Substitutions in a minibinder directed at Elongin-B

Target, Elongin-B: MDVFLMIRRHKTTIFTDAKESSTVYELKRIVEGILKRPPEEQRLYKDDQLLDDSKTLGDCGFTSQTARPQAPATVGLAFRAGDDSFEALRIDPFSSPPELPDVMKPQDSSSSANEQAVQ

Starting minibinder, 65 residues: NPDEDSIILRIGRGYSRRLIREPIQAHLNWIRDQEIVRIRVEYVRLVGRLYRVITWIVRPRRHHQ

A model of the two together, with the target as the first chain:
């Protein structure tokens, strides 16, 4: 069973797939190939819970039903900051564009309003 | 680059066949709602296999503030 993930740290997001039966450690090896930090310098999280290297992604709650291609689950990532310390987990929100003011388009383009008037 | 996000797509064999058009398009649609600063394509060897890794550098559209 495949799970689809966003591995997120600060302003970085990795979209990737993995097997539900793969381990957290194996996911760290994928991160290593991309971001060039070894697994021992990584911590992976589900929400605020630190994930154990030996657990499968499924055991951590990442399932093919909740980690879907169009709605991937988030895995938090933190790196070692010093000899005995890791940085705090911090995932910045995706940058949002400033939207145009809705006052110029006050939902007049709502298609249901037009179709309700016809139907 | 405090305004920039790095979006990295690891495209492998398991992602390619049936889902590549639809799932990738959904992620690309999200990325296209941002200002795209740069796209970088790399080939990376992971666990003995070659993968295409696509990095999107994006930032919010700023000057509607």
């Amino acid at each position: 069973m495949d799970v689809f993930l966003m591995i997120r740290r600060h302003k970085t997001t990795i979209f990737t797939d993995a097997k539900e039966s793969s381990t957290v450690y194996e996911l760290k090896r994928i991160v290593e190939g991309i971001l060039k930090r070894p697994p021992e310098e990584q911590r992976l999280y589900k929400d605020d819970q630190l994930l154990d290297d030996s657990k499968t992604l499924g055991d951590c709650g990442f399932t093919s039903q909740t980690a879907r291609p169009q709605a991937p689950a988030t895995v938090g990532l933190a790196f070692r900051a010093g000899d005995d310390s890791f940085e705090a987990l911090r995932i910045d929100p995706f940058s949002s564009p400033p939207e145009l003011p809705d006052v110029m388009k006050p939902q007049d383009s709502s298609s249901s309003a037009n179709e309700q008037a016809v139907q | 680059n405090p305004d920039e996000d790095s979006i990295i797509l690891r495209i492998g064999r398991g992602y390619s066949r049936r889902l590549i058009r639809e799932p990738i398009q959904a992620h690309l649609n999200w990325i296209r709602d941002q200002e795209i600063v740069r796209i970088r394509v790399e080939y990376v060897r992971l666990v003995g296999r070659l993968y295409r890794v696509i990095t999107w550098i994006v930032r919010p559209r700023r000057h509607h503030q």

The site centered on an exposed strand of Elongin-B. The binder's first strand paired with it, through backbone hydrogen bonds from S6, I8 and R10 to target K11, T13 and F15. Binder I7, L9 and H27 lay against target F15, while binder I7 and W30 met target F94. Binder V44 and L46 rested on a target helix at G33, and binder D5 and P60 reached the target loop around S95. All structures and binding effects described here were predicted by computation, and none was measured.

Round 1 combined A26G and H27V in the binder's helix and was predicted to improve binding greatly. Valine kept histidine's contact with target F15, glycine grazed target P101, and binder W30 gained contact with target S96. A compact nonpolar residue may suit the F15 ring better than histidine, although this round did not separate the two substitutions. The variant became the parent, the best design so far and the basis for the next comparison.

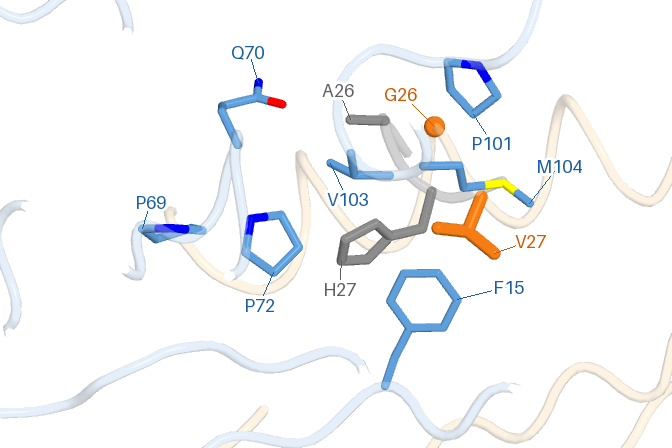
A26G and H27V, with old side chains in gray, new ones in orange, and target residues including F15, P69 and P101 in blue. Here and below, any dashes link polar atoms that lie close in one sampled model; the text counts only contacts that most of the models share.

In round 2, D3V in the binder's N-terminal loop was computed to be strongly unfavorable. D3 had made a backbone hydrogen bond to target S95, and the variant could not be placed reliably. Valine retains the same backbone groups, so that bond alone does not explain the result.

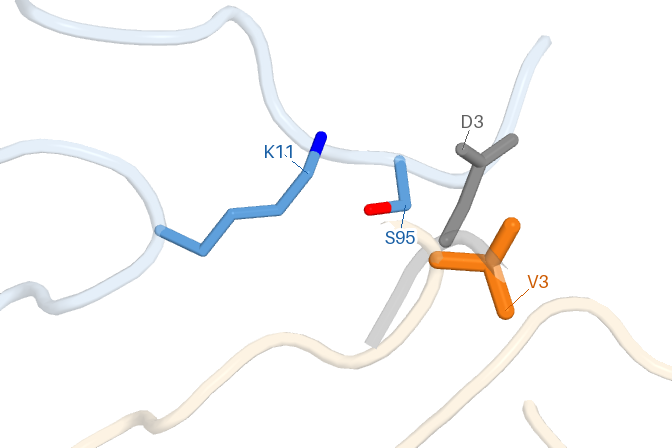
D3V near target K11 and S95.

Round 3 introduced R49N in the binder's third strand and left predicted binding about the same. Neither residue had a lasting contact with the target, and the parent was retained.

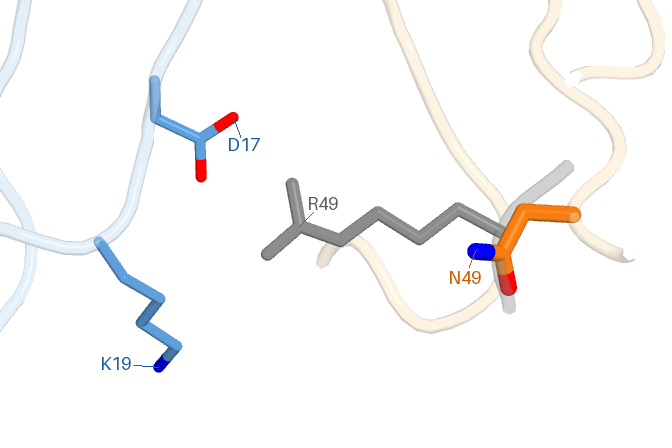
R49N with target D17 and K19.

S6Q, in round 4, was computed to be neutral. Glutamine kept the first strand's backbone bonds to target K11 and T13 and added a hydrogen bond to target T12. An exposed bond of this kind may gain little over bonding to water. S6 stayed.

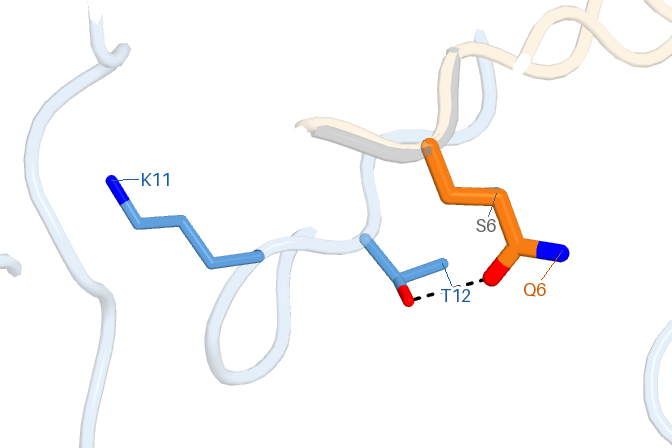
S6Q beside target K11 and T12.

Round 5 paired D5S in the first strand with G26A in the helix and was predicted to impair binding. Serine lay against target K11, giving up aspartate's hydrogen bonds to target S95 and its contact with F94. Alanine lacked glycine's marginal contact with target P101, and binder D3 and W30 lost their links to target S95 and S96, respectively. A looser hold on that loop was a plausible cause, but neither substitution could be blamed individually.

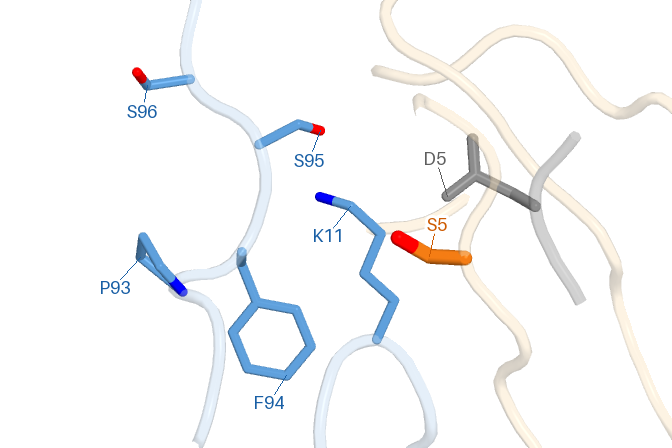
D5S with target K11, F94, S95 and S96.

Round 6 tested I7R, which was computed to be highly unfavorable. Isoleucine had bridged target F15 and F94 from the first strand, whereas arginine yielded no dependable model of the complex. A long, charged side chain probably fit poorly between these nonpolar rings.

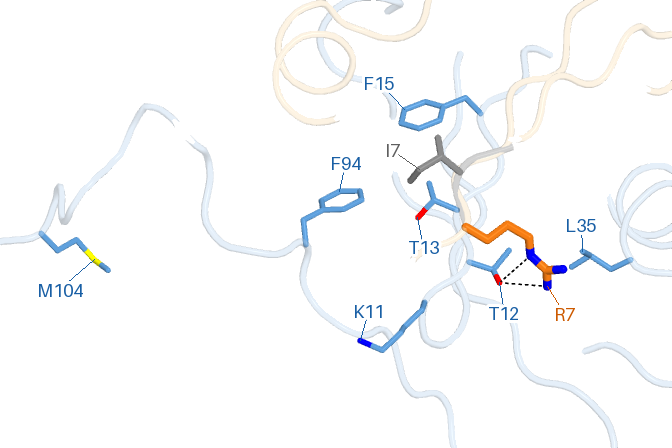
I7R among target T13, F15 and F94.

In round 7, the helix substitution W30F was predicted to improve binding by a large margin. Tryptophan had lain against target F94, S96, L100, P101 and M104. In a shifted pose, phenylalanine kept F94 and met M6, T13 and F15 on the target's strands, suggesting that the smaller ring settled more readily against the sheet. Binder D5 exchanged its hydrogen bonds to target S95 for a salt bridge with K11, binder D3 also released S95, and binder E22 reached target P69. This variant became the parent.

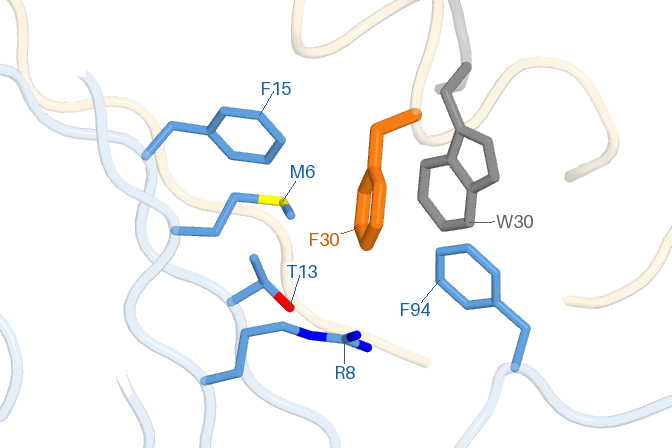
W30F with target M6, T13, F15 and F94, the old binder superimposed on the new pose.

Round 8 placed V58S in the third strand and was computed to be very unfavorable. Valine had only brushed target F94, yet the serine variant had no reliable placement. So slight a contact explains little, and valine may instead have supported the binder's own fold.

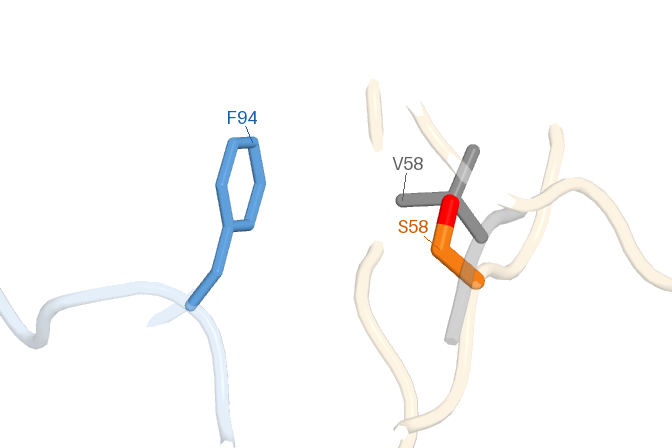
V58S near target F94, the variant superimposed on the earlier design's pose.

The loop substitution Y15M, in round 9, made little difference to predicted binding. Methionine rested against target D17 as tyrosine had, so the ring appeared dispensable in this parent. Y15 was kept.

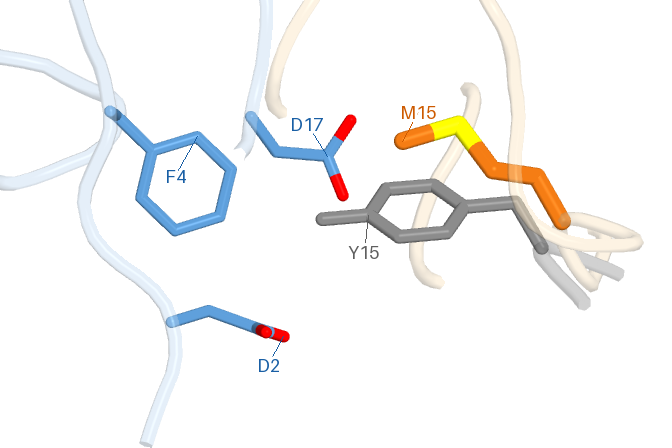
Y15M with target D2, F4 and D17.

In round 10, I31Q was predicted to impair binding severely. This helix residue had made only glancing contact with target F94, and no convincing pose emerged with glutamine. The polar amide may have disturbed nonpolar packing beside binder F30, though the contacts did not establish this.

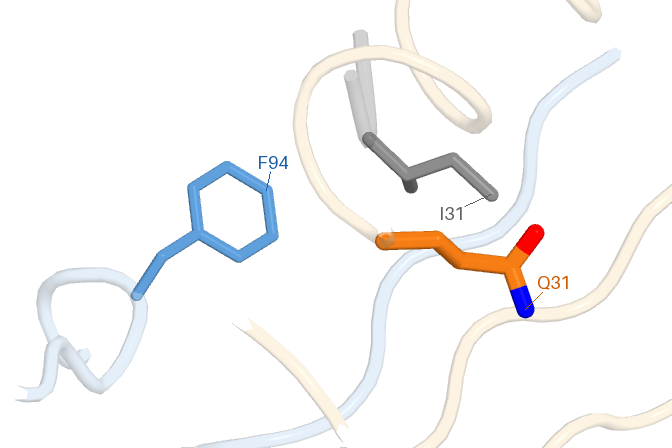
I31Q near target F94.

Round 11 made the second-strand substitution L46I, which was computed to be favorable. On the target helix, leucine had touched G33, whereas isoleucine met I30. Binder V47 also gained contact with target R29, and binder Y15 formed a hydrogen bond to target D17. Isoleucine's β-branched shape suits a strand, and I30 probably offered more nonpolar surface than glycine. The substitution was carried forward.

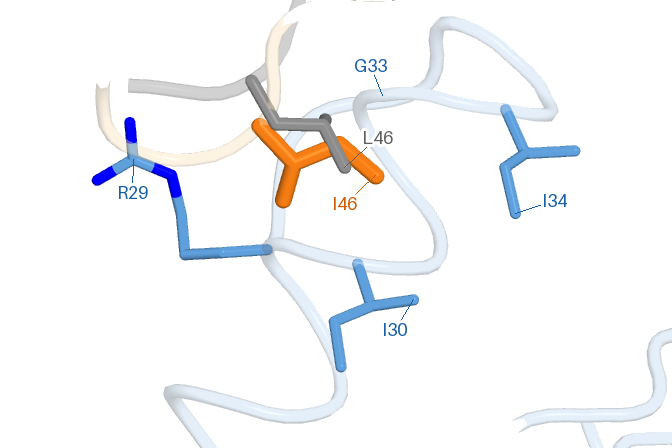
L46I beside target R29, I30, G33 and I34.

Round 12 examined D5S alone, and predicted binding was essentially unchanged. Serine preserved the contacts with target K11 and F94 without the salt bridge, while binder F30 gained contact with target R8. The charge pair thus seemed to contribute little in this pose. The parent kept D5.

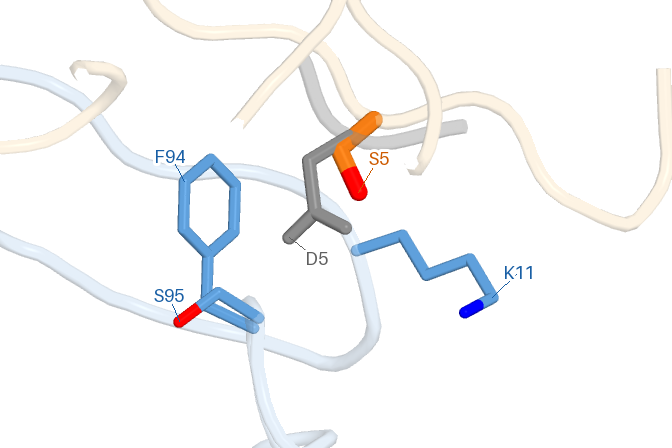
D5S with target K11, F94 and S95.

V27Y, in round 13, was computed to be markedly unfavorable. Tyrosine still touched target F15, but the binder shifted. Its F30 lost target M6, and its D5 left target K11 for hydrogen bonds to S95. The bulky ring probably displaced the helix from the position that valine allowed.

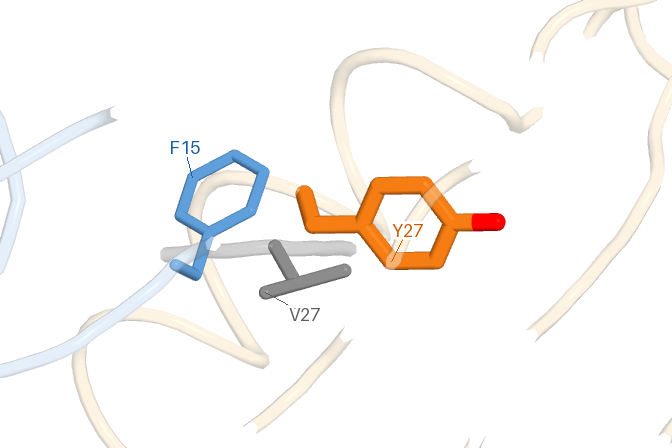
V27Y beside target F15.

Round 14 tested V58M and was predicted to impair binding greatly. Methionine lost valine's faint contact with target F94, and binder F30 parted from target M6. Binder D5 stopped packing against target K11 and F94 and bonded to S95. Since both serine and methionine fared badly, position 58 appeared to need valine's compact, branched shape as well as its nonpolar character.

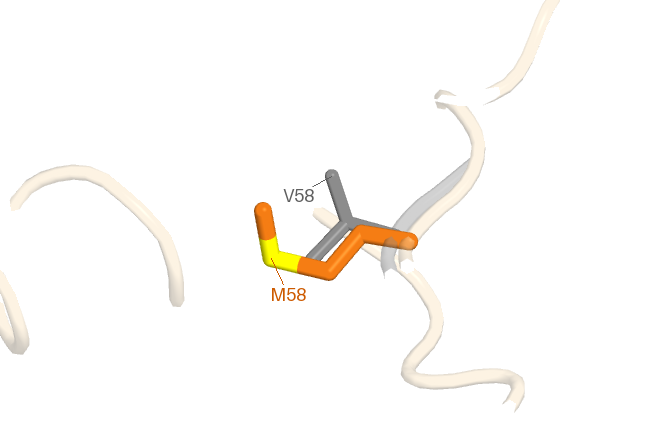
V58M, with the old binder superimposed on the new pose.

In round 15, V44N in the second strand was computed to be unfavorable. Valine had rested on target G33, while asparagine made no persistent contact. Glycine leaves a shallow patch on a helix, which a nonpolar side chain probably covers better than an amide.

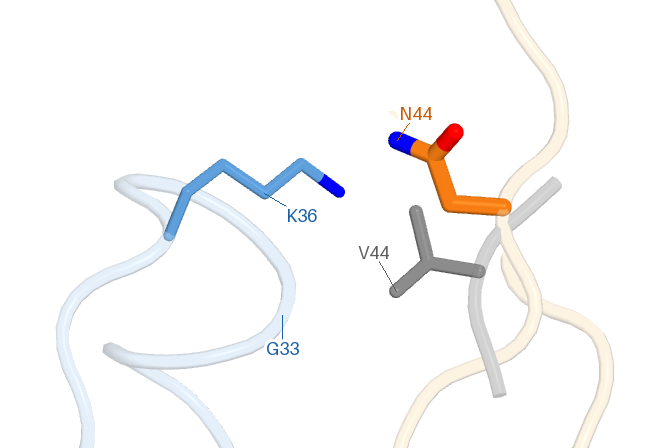
V44N near target G33 and K36.

Round 16 introduced P60L in the C-terminal loop and was predicted to impair binding sharply. Proline had lain along target S95, S96 and P97, but leucine only skimmed target K11 and S95. The pose moved, binder D5 lost its salt bridge and its contact with target F94, and binder Y15 lost its hydrogen bond to target D17. Proline's rigid ring may have held the two loops together.

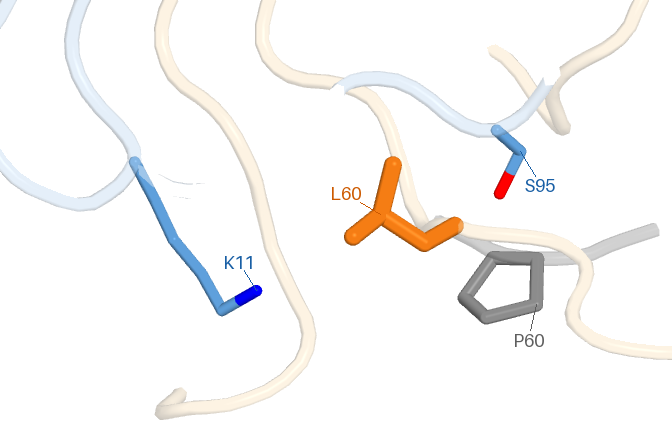
P60L with target K11 and S95, the old binder superimposed on the new pose.

P2Q and V44N together, in round 17, were computed to be strongly unfavorable. Binder position 2 went from grazing target K11 and S95 to grazing K11 alone, and position 44 again lost target G33. New contacts from binder I46 and V47 to the target helix did not compensate. The penalty exceeded that of V44N alone, suggesting a cost from P2Q that its sparse contacts did not explain.

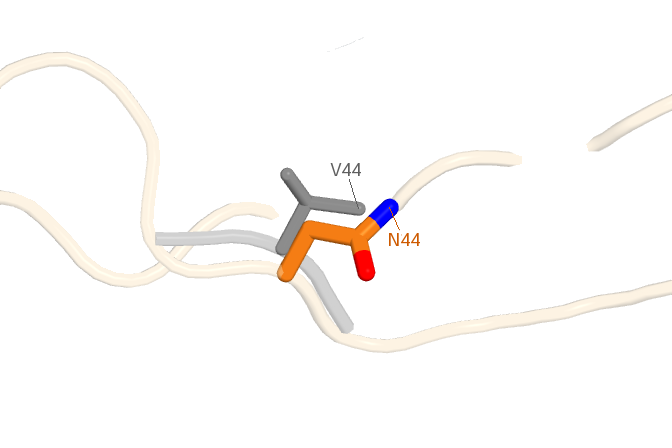
V44N, with the old binder superimposed on the new pose.

Round 18 combined the loop substitutions E4W and Q34Y and was predicted to impair binding. Position 4 remained at the fringe of target K11. Tyrosine kept glutamine's contact with target F94 and added a hydrogen bond to its backbone. Binder I31 and V58 also closed on F94, while binder P60 lost target S95. These mostly added contacts did not account for the outcome, and neither substitution was isolated.

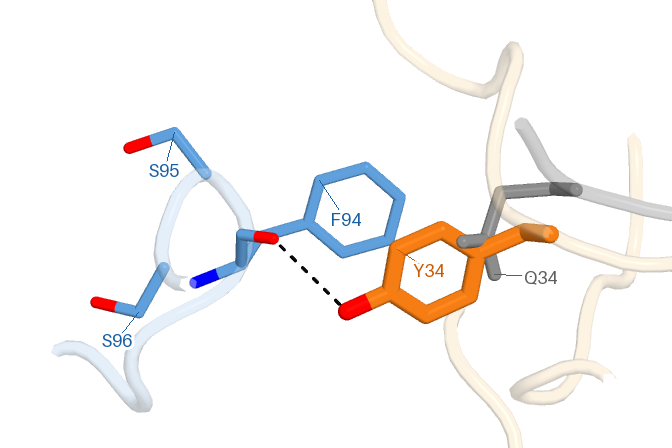
Q34Y with target F94, S95 and S96.

In round 19, G26A alone was computed to be about neutral and was not adopted. Both residues lightly touched target F15, P69 and Q70. A new backbone hydrogen bond from binder E22 to target Q70, and closer contact between binder I31 and target F94, brought no evident benefit. This pointed to H27V as the likelier source of the gain in round 1, although the pose had since changed.

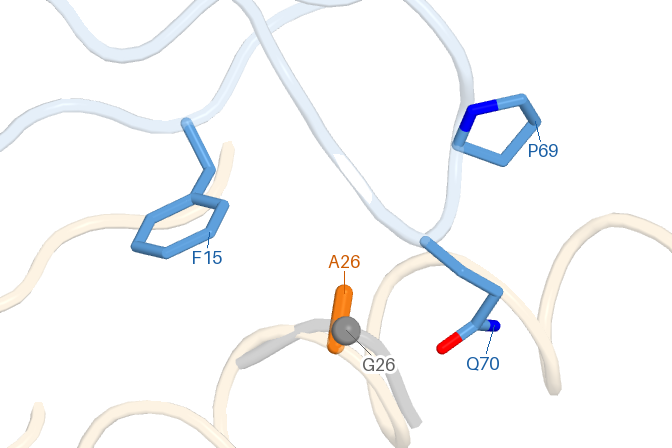
G26A near target F15, P69 and Q70.

The best design was the parent established in round 11, carrying A26G, H27V, W30F and L46I. It was predicted to bind far better than the starting design, and its interface was modelled with confidence.

Final sequence: NPDEDSIILRIGRGYSRRLIREPIQGVLNFIRDQEIVRIRVEYVRIVGRLYRVITWIVRPRRHHQ

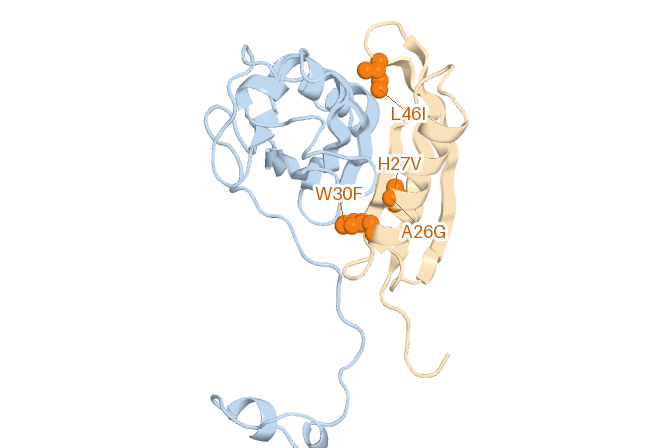
The final complex, with the target in pale blue, the binder in pale orange, and side chains that differ from the start as orange spheres.

Overall, the predictions favored a binder that pairs S6, I8 and R10 with the backbone of target K11, T13 and F15, with R10 also forming a salt bridge to target D17. Around target F15 and F94 they favored nonpolar side chains of fitting size: isoleucine at binder position 7, a small valine at 27, and phenylalanine rather than tryptophan at 30, with I31 and V58 preserved nearby. Branched, nonpolar binder residues V44 and I46 suited the target helix, and binder P60 suited the target loop from S95 to P97.

Binder positions 5, 6, 15, 26 and 49 tolerated the single substitutions tried, and adding a hydrogen bond at 6 or removing a salt bridge at 5 mattered little. The predictions disfavored polar or charged replacements at 7, 31, 44 and 58, larger side chains at 27 and 58, valine in place of D3, and leucine in place of P60.